# Designing a minibinder against ribosomal protein eL30

The target is large ribosomal subunit protein eL30 from Ignisphaera.

Target sequence: MSSRESIDNIIRHITRTGKVIIGFNQTLKYVKLGKLRYIVTTSNAPESMKSDILYYARLSGVPVLEYPGTNRDLGALLGKPYSIAFLGIIDLGQVSEDMLKAFLKM

Starting minibinder: MSLADQVERAFRLSRRLGRAKNPGEASRIYNRAQREIEKIKDKRVQDLLLLLNVLYAVLHNSKDKEQRRFVKEQIRKLERRIRRAARRAERRAR

Here is the predicted structure of the unmutated complex.
């Protein structure tokens, strides 16, 4: 099992047992509302969108994780027929913040 | 086999990831553990065990000493949580 597959399985488990929102517009809306625990961006997220997300994430104290795949990879991971560059995590479900700290240090 | 016995067997299966010699062996161990965990009927315990299997895979891939320490502590906490969930499930099913 590769390091990437392990990261994918953690994200999938969060979606299975917790609550997430997808896409730039929803992620930007929810981070402004203070409703996100974490944000995930892809390696190829558009820079202007990423800058906006990072600005509000910093103001809200929300950590931003970089997913090591593309927006196509993240879309496929979540079972969507479209690319996903941003994922907002509202509820980690069974995955604790301490578990994600190990993920952040990878 | 009791739910507690199923949990302890699942722990042993996932812990084998620590002895995997290469990514291919790790994948086979991980997939076997996943299939056995999916046979467990209690949904909450099953989901927690699936997460544990993921944490052992993360540990297998981790080379950083501090990250390994954090993941090991998360595994310890999760195993305790699973045992409590299994005891609760057994009381409800009596």
């Amino acid at each position: 099992m590769s390091s990437r597959e392990s990261i994918d399985n953690i994200i999938r488990h969060i979606t299975r047992t917790g609550k997430v929102i997808i896409g730039f517009n929803q992620t930007l809306k929810y981070v402004k509302l203070g409703k996100l625990r974490y944000i995930v961006t892809t390696s190829n997220a558009p820079e202007s969108m990423k800058s906006d997300i990072l600005y509000y994430a910093r103001l809200s104290g929300v950590p931003v994780l970089e997913y090591p795949g593309t927006n196509r990879d993240l879309g496929a991971l979540l079972g969507k027929p479209y690319s996903i560059a941003f994922l907002g995590i509202i509820d980690l479900g069974q995955v604790s913040e301490d578990m994600l700290k190990a993920f952040l240090k990878m | 086999m009791s739910l507690a016995d199923q949990v302890e067997r699942a722990f042993r299966l996932s812990r084998r990831l620590g002895r995997a010699k290469n990514p291919g062996e790790a994948s086979r161990i991980y997939n076997r553990a996943q299939r056995e965990i999916e046979k467990i009927k209690d949904k909450r315990v099953q989901d927690l065990l699936l997460l544990l299997n993921v944490l052992y895979a993360v540990l297998h891939n981790s080379k950083d000493k501090e990250q390994r320490r954090f993941v090991k502590e998360q595994i310890r906490k999760l195993e305790r949580r699973i045992r409590r969930a299994a005891r609760r499930a057994e009381r409800r099913a009596r």

All structures here are predicted, and every verdict on binding rests on those computed interfaces rather than on measurement.

## Step 1

The first swaps are L to R at position 51 and L to E at position 78, in binder helices 3 and 4. The starting design has no reliable placement on the target, so neither leucine has known partners. Predicted binding is reduced. The variant also lacks a reliable placement, and both swaps are dropped.

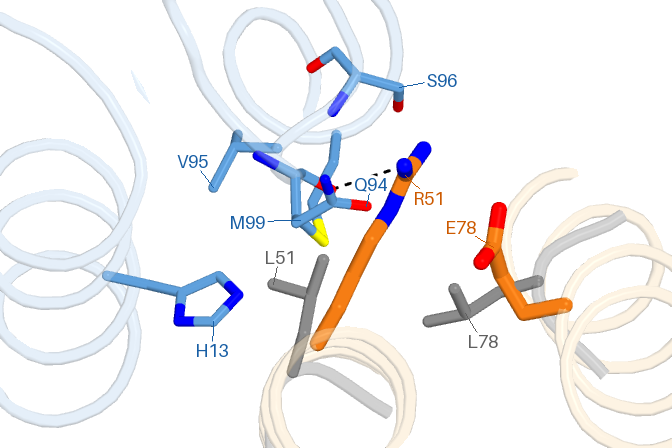
The swaps at 51 and 78 near target H13, V95 and M99, with old side chains gray, new ones orange and target residues blue. These views use one predicted model apiece and draw its polar contacts as dashes; the discussion ignores those that don't recur across predictions.

## Step 2

Helix 2 receives Y to R at position 30, where contacts are likewise uncertain. The variant is expected to be a weaker binder. With no dependable pose to explain why, tyrosine stays.

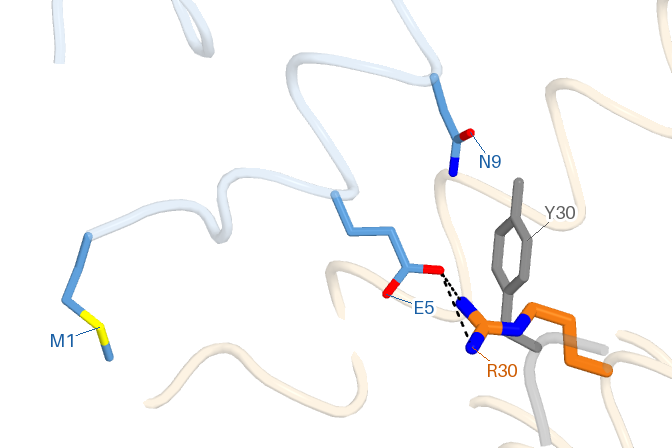
Y to R at position 30, with target M1, E5 and N9.

## Step 3

A to G at position 26 accompanies Y to F at position 30, neither having established contacts. Predicted binding is essentially unchanged. The placement remains uncertain, and neither swap is kept.

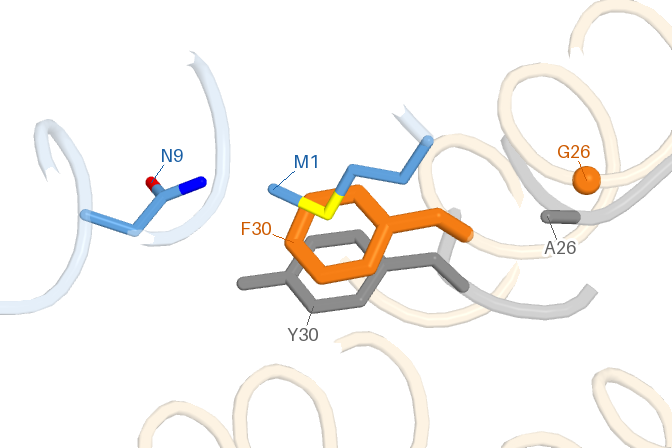
The swaps at 26 and 30, with target M1 and N9.

## Step 4

Next comes V to L at position 58, a helix 3 site with no known partners. The modelled interface improves greatly. A credible pose emerges, with L58 against target A102 and F103. Leucine's extra reach probably lets it fill this nonpolar patch. This becomes the working design.

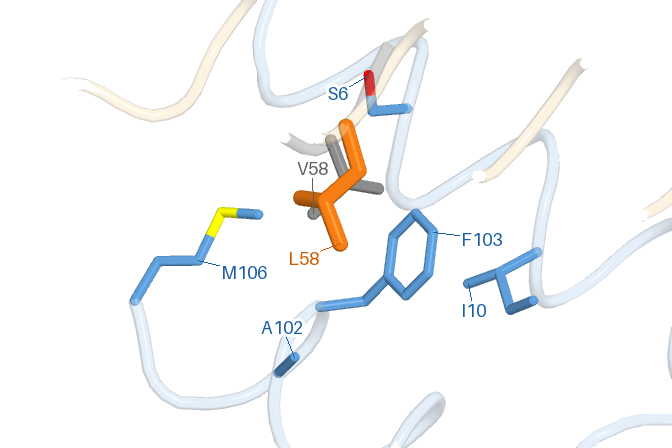
V to L at position 58, with target A102, F103 and M106.

## Step 5

P to L at position 23 is paired with L to R at position 58. P23 makes a backbone hydrogen bond with target M1, while L58 rests on target A102 and F103. Predicted binding is reduced, and the pair is discarded. L23 keeps the backbone bond and leans on M1. R58 still touches F103 and hydrogen-bonds to the A102 backbone, but its charge may suit this patch poorly.

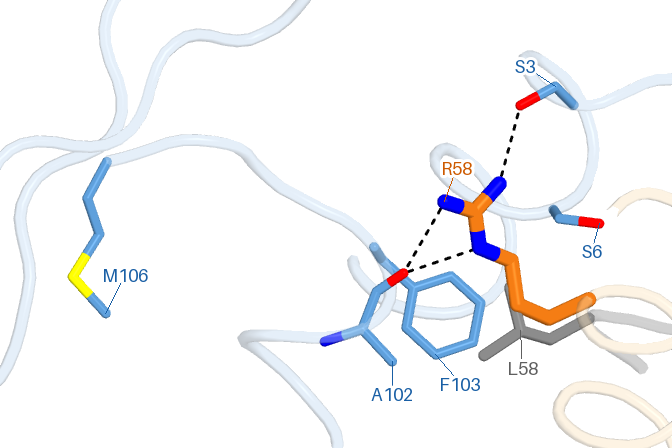
L to R at position 58, with target S6, A102 and F103.

## Step 6

The swap is A to E at position 57, where alanine only grazes target M1 and S6. The result is expected to be a stronger binder and becomes the working design. E57 lies against M1 and hydrogen-bonds to target N9. Binder Q74 also gains contact with target M99, although some hydrogen bonds to the target's N-terminus disappear. A longer polar side chain seems to bridge a gap that alanine leaves open.

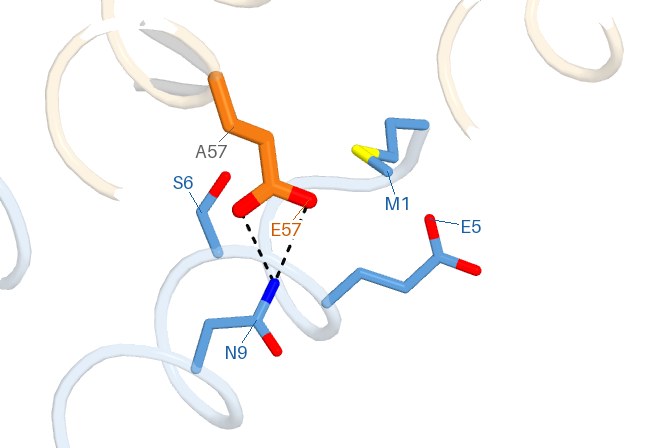
A to E at position 57, with target M1, S6 and N9.

## Step 7

E to F at position 57 and L to F at position 58 alter the residues meeting target M1 and N9, and A102 and F103, respectively. The modelled interface deteriorates, so neither is retained. F57 contacts target E5 and S6 but cannot hydrogen-bond to N9, while F58 meets target F103 and M106. Binder L78 loses target M99, suggesting that the rings together disturb the fit.

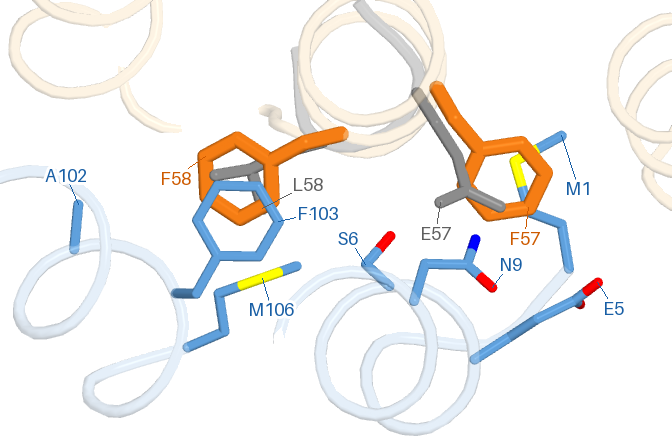
The swaps at 57 and 58, with target E5, S6, N9 and F103.

## Step 8

This step combines P to L at position 23, which brushes target M1, with L to T at position 48, which rests on target Q94. Predicted binding is sharply reduced, and both are rejected. T48 hydrogen-bonds to Q94, and L23 finds no lasting partner. Binder L51, L55 and L78 lose contact with target V95, F103 and M99, respectively. That lost nonpolar packing probably outweighs the new bond, though neither swap can be blamed alone.

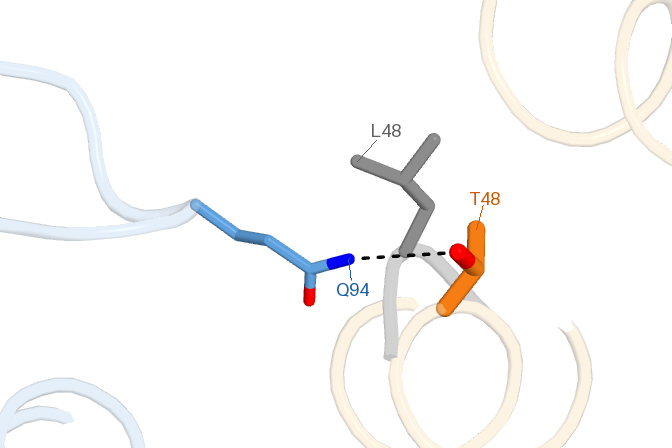
L to T at position 48, with target Q94.

## Step 9

L to R at position 58 returns by itself, replacing the leucine on target A102 and F103. The variant is expected to be a weaker binder. R58 touches target S6 and F103 and bonds to the A102 backbone, while binder Q46 and L50 lose target R16. A hydrogen bond apparently cannot replace leucine's nonpolar fit, and L58 stays.

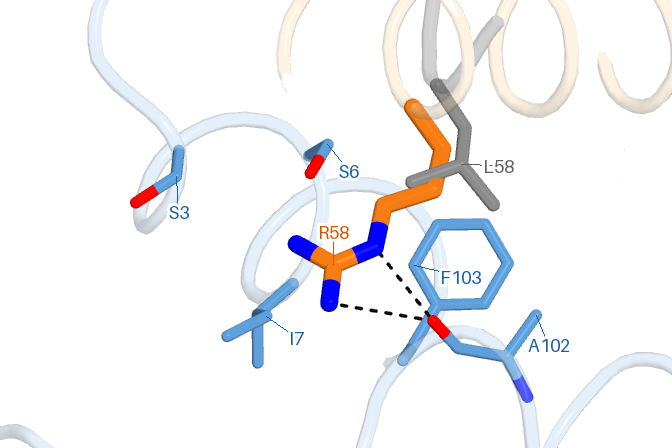
L to R at position 58, with target S6, A102 and F103.

## Step 10

Q to K at position 34 comes with V to L at position 54. Q34 has no persistent target contact, whereas V54 sits against target N9, I10 and F103. Predicted binding is improved, and both enter the working design. L54 keeps N9 and F103, K34 remains without a steady partner, and binder R44 and R81 gain contacts with target Q94. Other contacts with N9 and target R16 are lost. Leucine may seat the helix better, but its effect is not isolated.

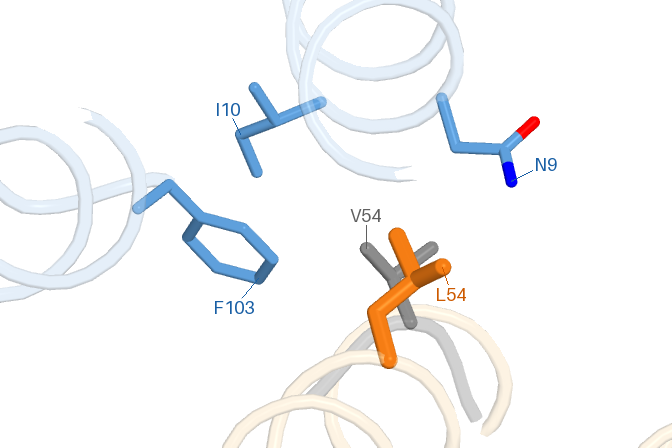
V to L at position 54, with target N9, I10 and F103.

## Step 11

Helix 3 takes R to H at position 44, E to Q at position 57 and N to F at position 61. R44 hydrogen-bonds through its backbone to target Q94, E57 now just rests on target M1, and N61 bonds to the M1 backbone. The modelled interface improves, and all three join the working design. H44 adds packing and further hydrogen bonding to Q94. Q57 restores the bond to target N9, and F61 and L58 join it against M1. Closer contact at both ends of the site plausibly explains the shared gain.

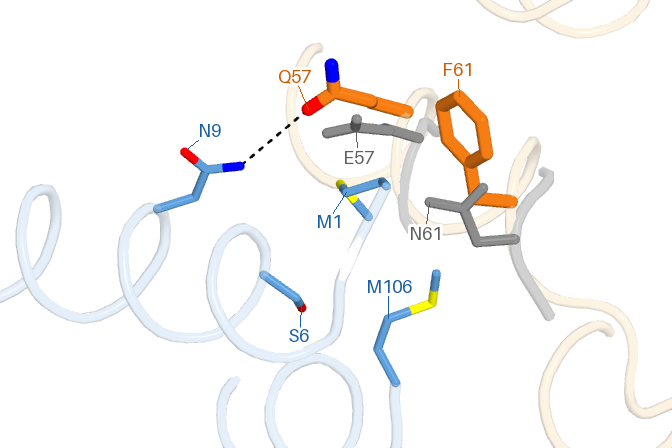
The swaps at 57 and 61, with target M1, N9 and M106.

## Step 12

Q to A at position 67 replaces a helix 4 residue that hydrogen-bonds to the backbone of target A102. Predicted binding stays about level. A67 makes no lasting contact, so the bond appears dispensable. The working design keeps Q67.

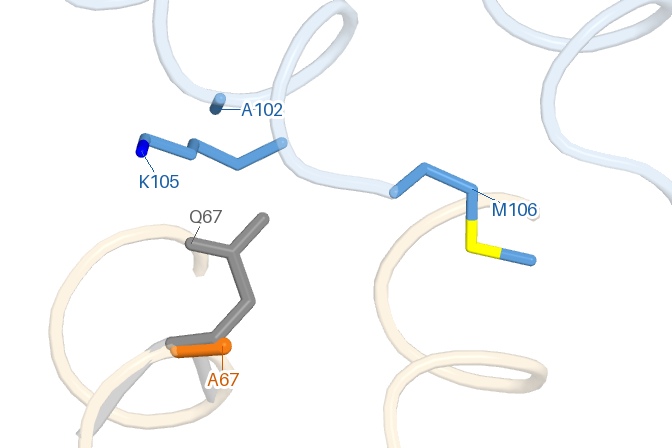
Q to A at position 67, with target A102, K105 and M106.

## Step 13

The swaps are L to H at position 51 and L to W at position 58. L51 touches target H13, Q94, V95 and M99, while L58 touches target M1, A102, F103 and M106. Predicted binding is reduced, and both leucines stay. The pose shifts: H51 bonds to the Q94 backbone but leaves V95 and M99, W58 reaches target D98 and M99, and binder H44 loses Q94. Added polarity, added bulk or both may unseat the helix.

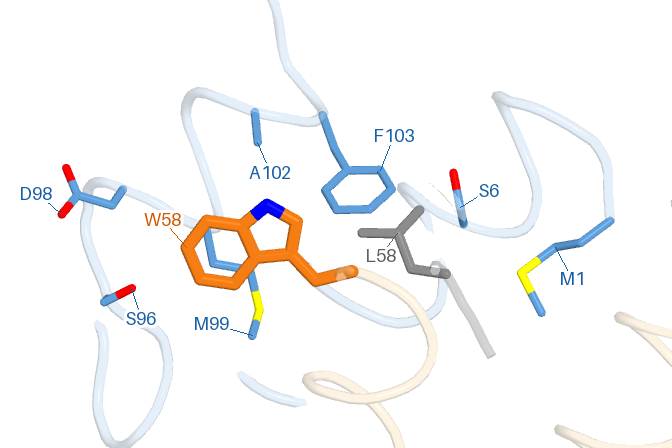
L to W at position 58, with target D98, M99, A102 and F103.

## Step 14

V to I at position 71 enlarges a helix 4 residue that skims target A102. The modelled interface is much the same. Isoleucine makes equally marginal contact, which likely explains the tie, and is not carried forward.

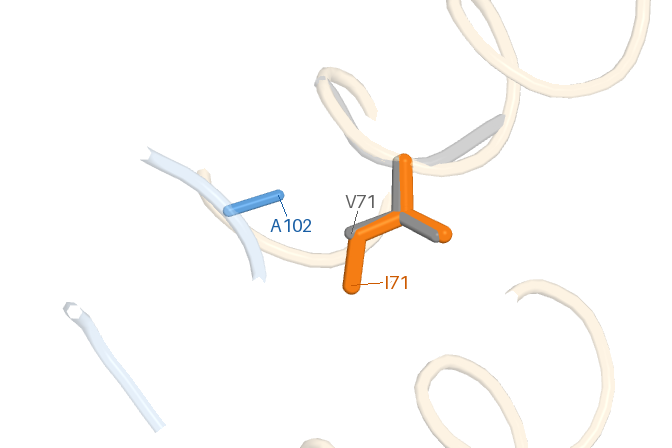
V to I at position 71, with target A102.

## Step 15

L to Y at position 58 changes the residue nestled among target M1, A102, F103 and M106. The variant is expected to be a much weaker binder and is set aside. Y58 touches target S6, F103 and M106 and bonds to the A102 backbone, but binder L54 loses F103. The rigid ring may crowd out its neighbour.

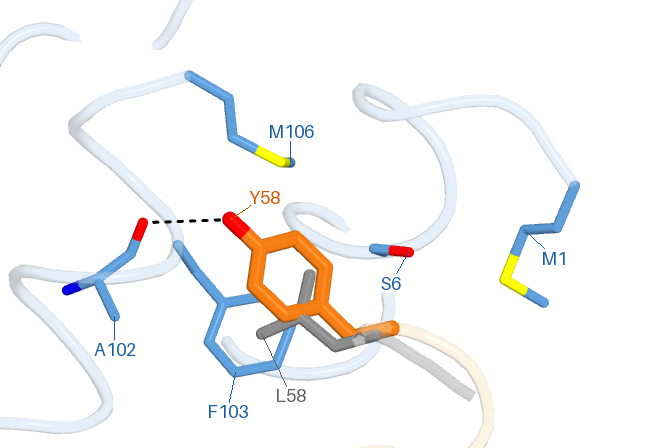
L to Y at position 58, with target S6, A102, F103 and M106.

## Step 16

L to R at position 54, F to D at position 70 and L to F at position 78 are made together. L54 contacts target N9 and F103, F70 covers target D98 and A102, and L78 meets target M99. The modelled interface deteriorates severely, and the swaps are discarded. No reliable pose remains. Charges replacing nonpolar contacts, including an aspartate near D98, are a plausible but untested cause.

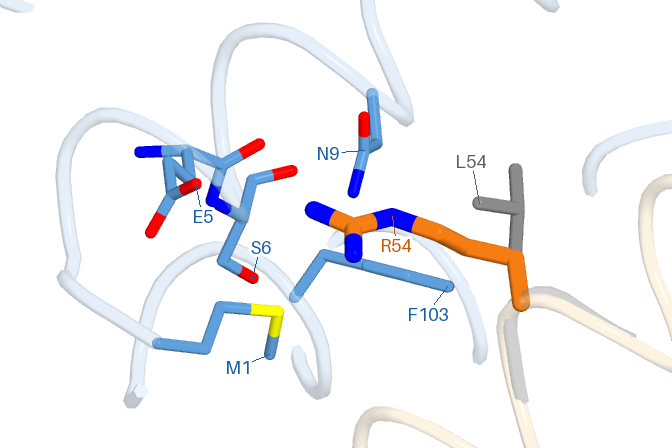
L to R at position 54, overlaid on the working design's pose, with target N9 and F103.

## What the target favors

The best design is the one reached in step 11. It has a confidently modelled interface and is predicted to bind far better than the start.

Final sequence: MSLADQVERAFRLSRRLGRAKNPGEASRIYNRAKREIEKIKDKHVQDLLLLLNLLYQLLHFSKDKEQRRFVKEQIRKLERRIRRAARRAERRAR

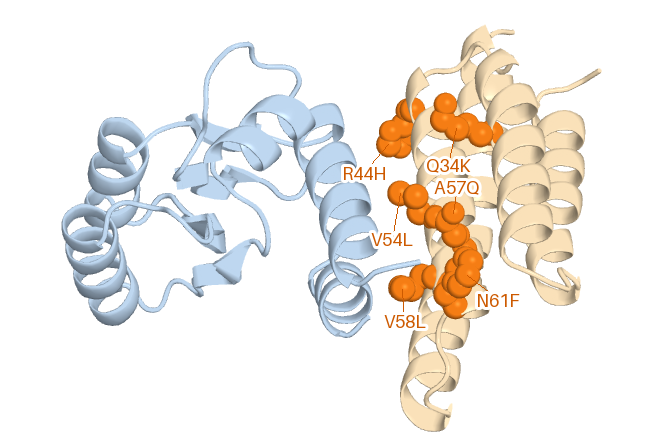
The final complex, with the target pale blue, the binder pale orange and side chains changed from the start as orange spheres.

The predictions favor nonpolar side chains on binder helices 3 and 4 facing target V95, M99, A102 and F103. Leucine at 58 has the clearest support, outperforming valine, arginine and tyrosine in single swaps. L51, L54, L55, F70 and L78 extend that nonpolar surface.

Around it, the models favor a long polar residue at 57 to reach target N9. Binder F61 covers target M1, while H44, L48 and R81 hold target Q94, and D47 forms a salt bridge with target R16, although these contributions are not tested singly. Positions 67 and 71 appear to tolerate the swaps tried.

The predictions argue against charge or aromatic bulk at 58, and against trading the central nonpolar contacts for polar ones, even when a new hydrogen bond forms.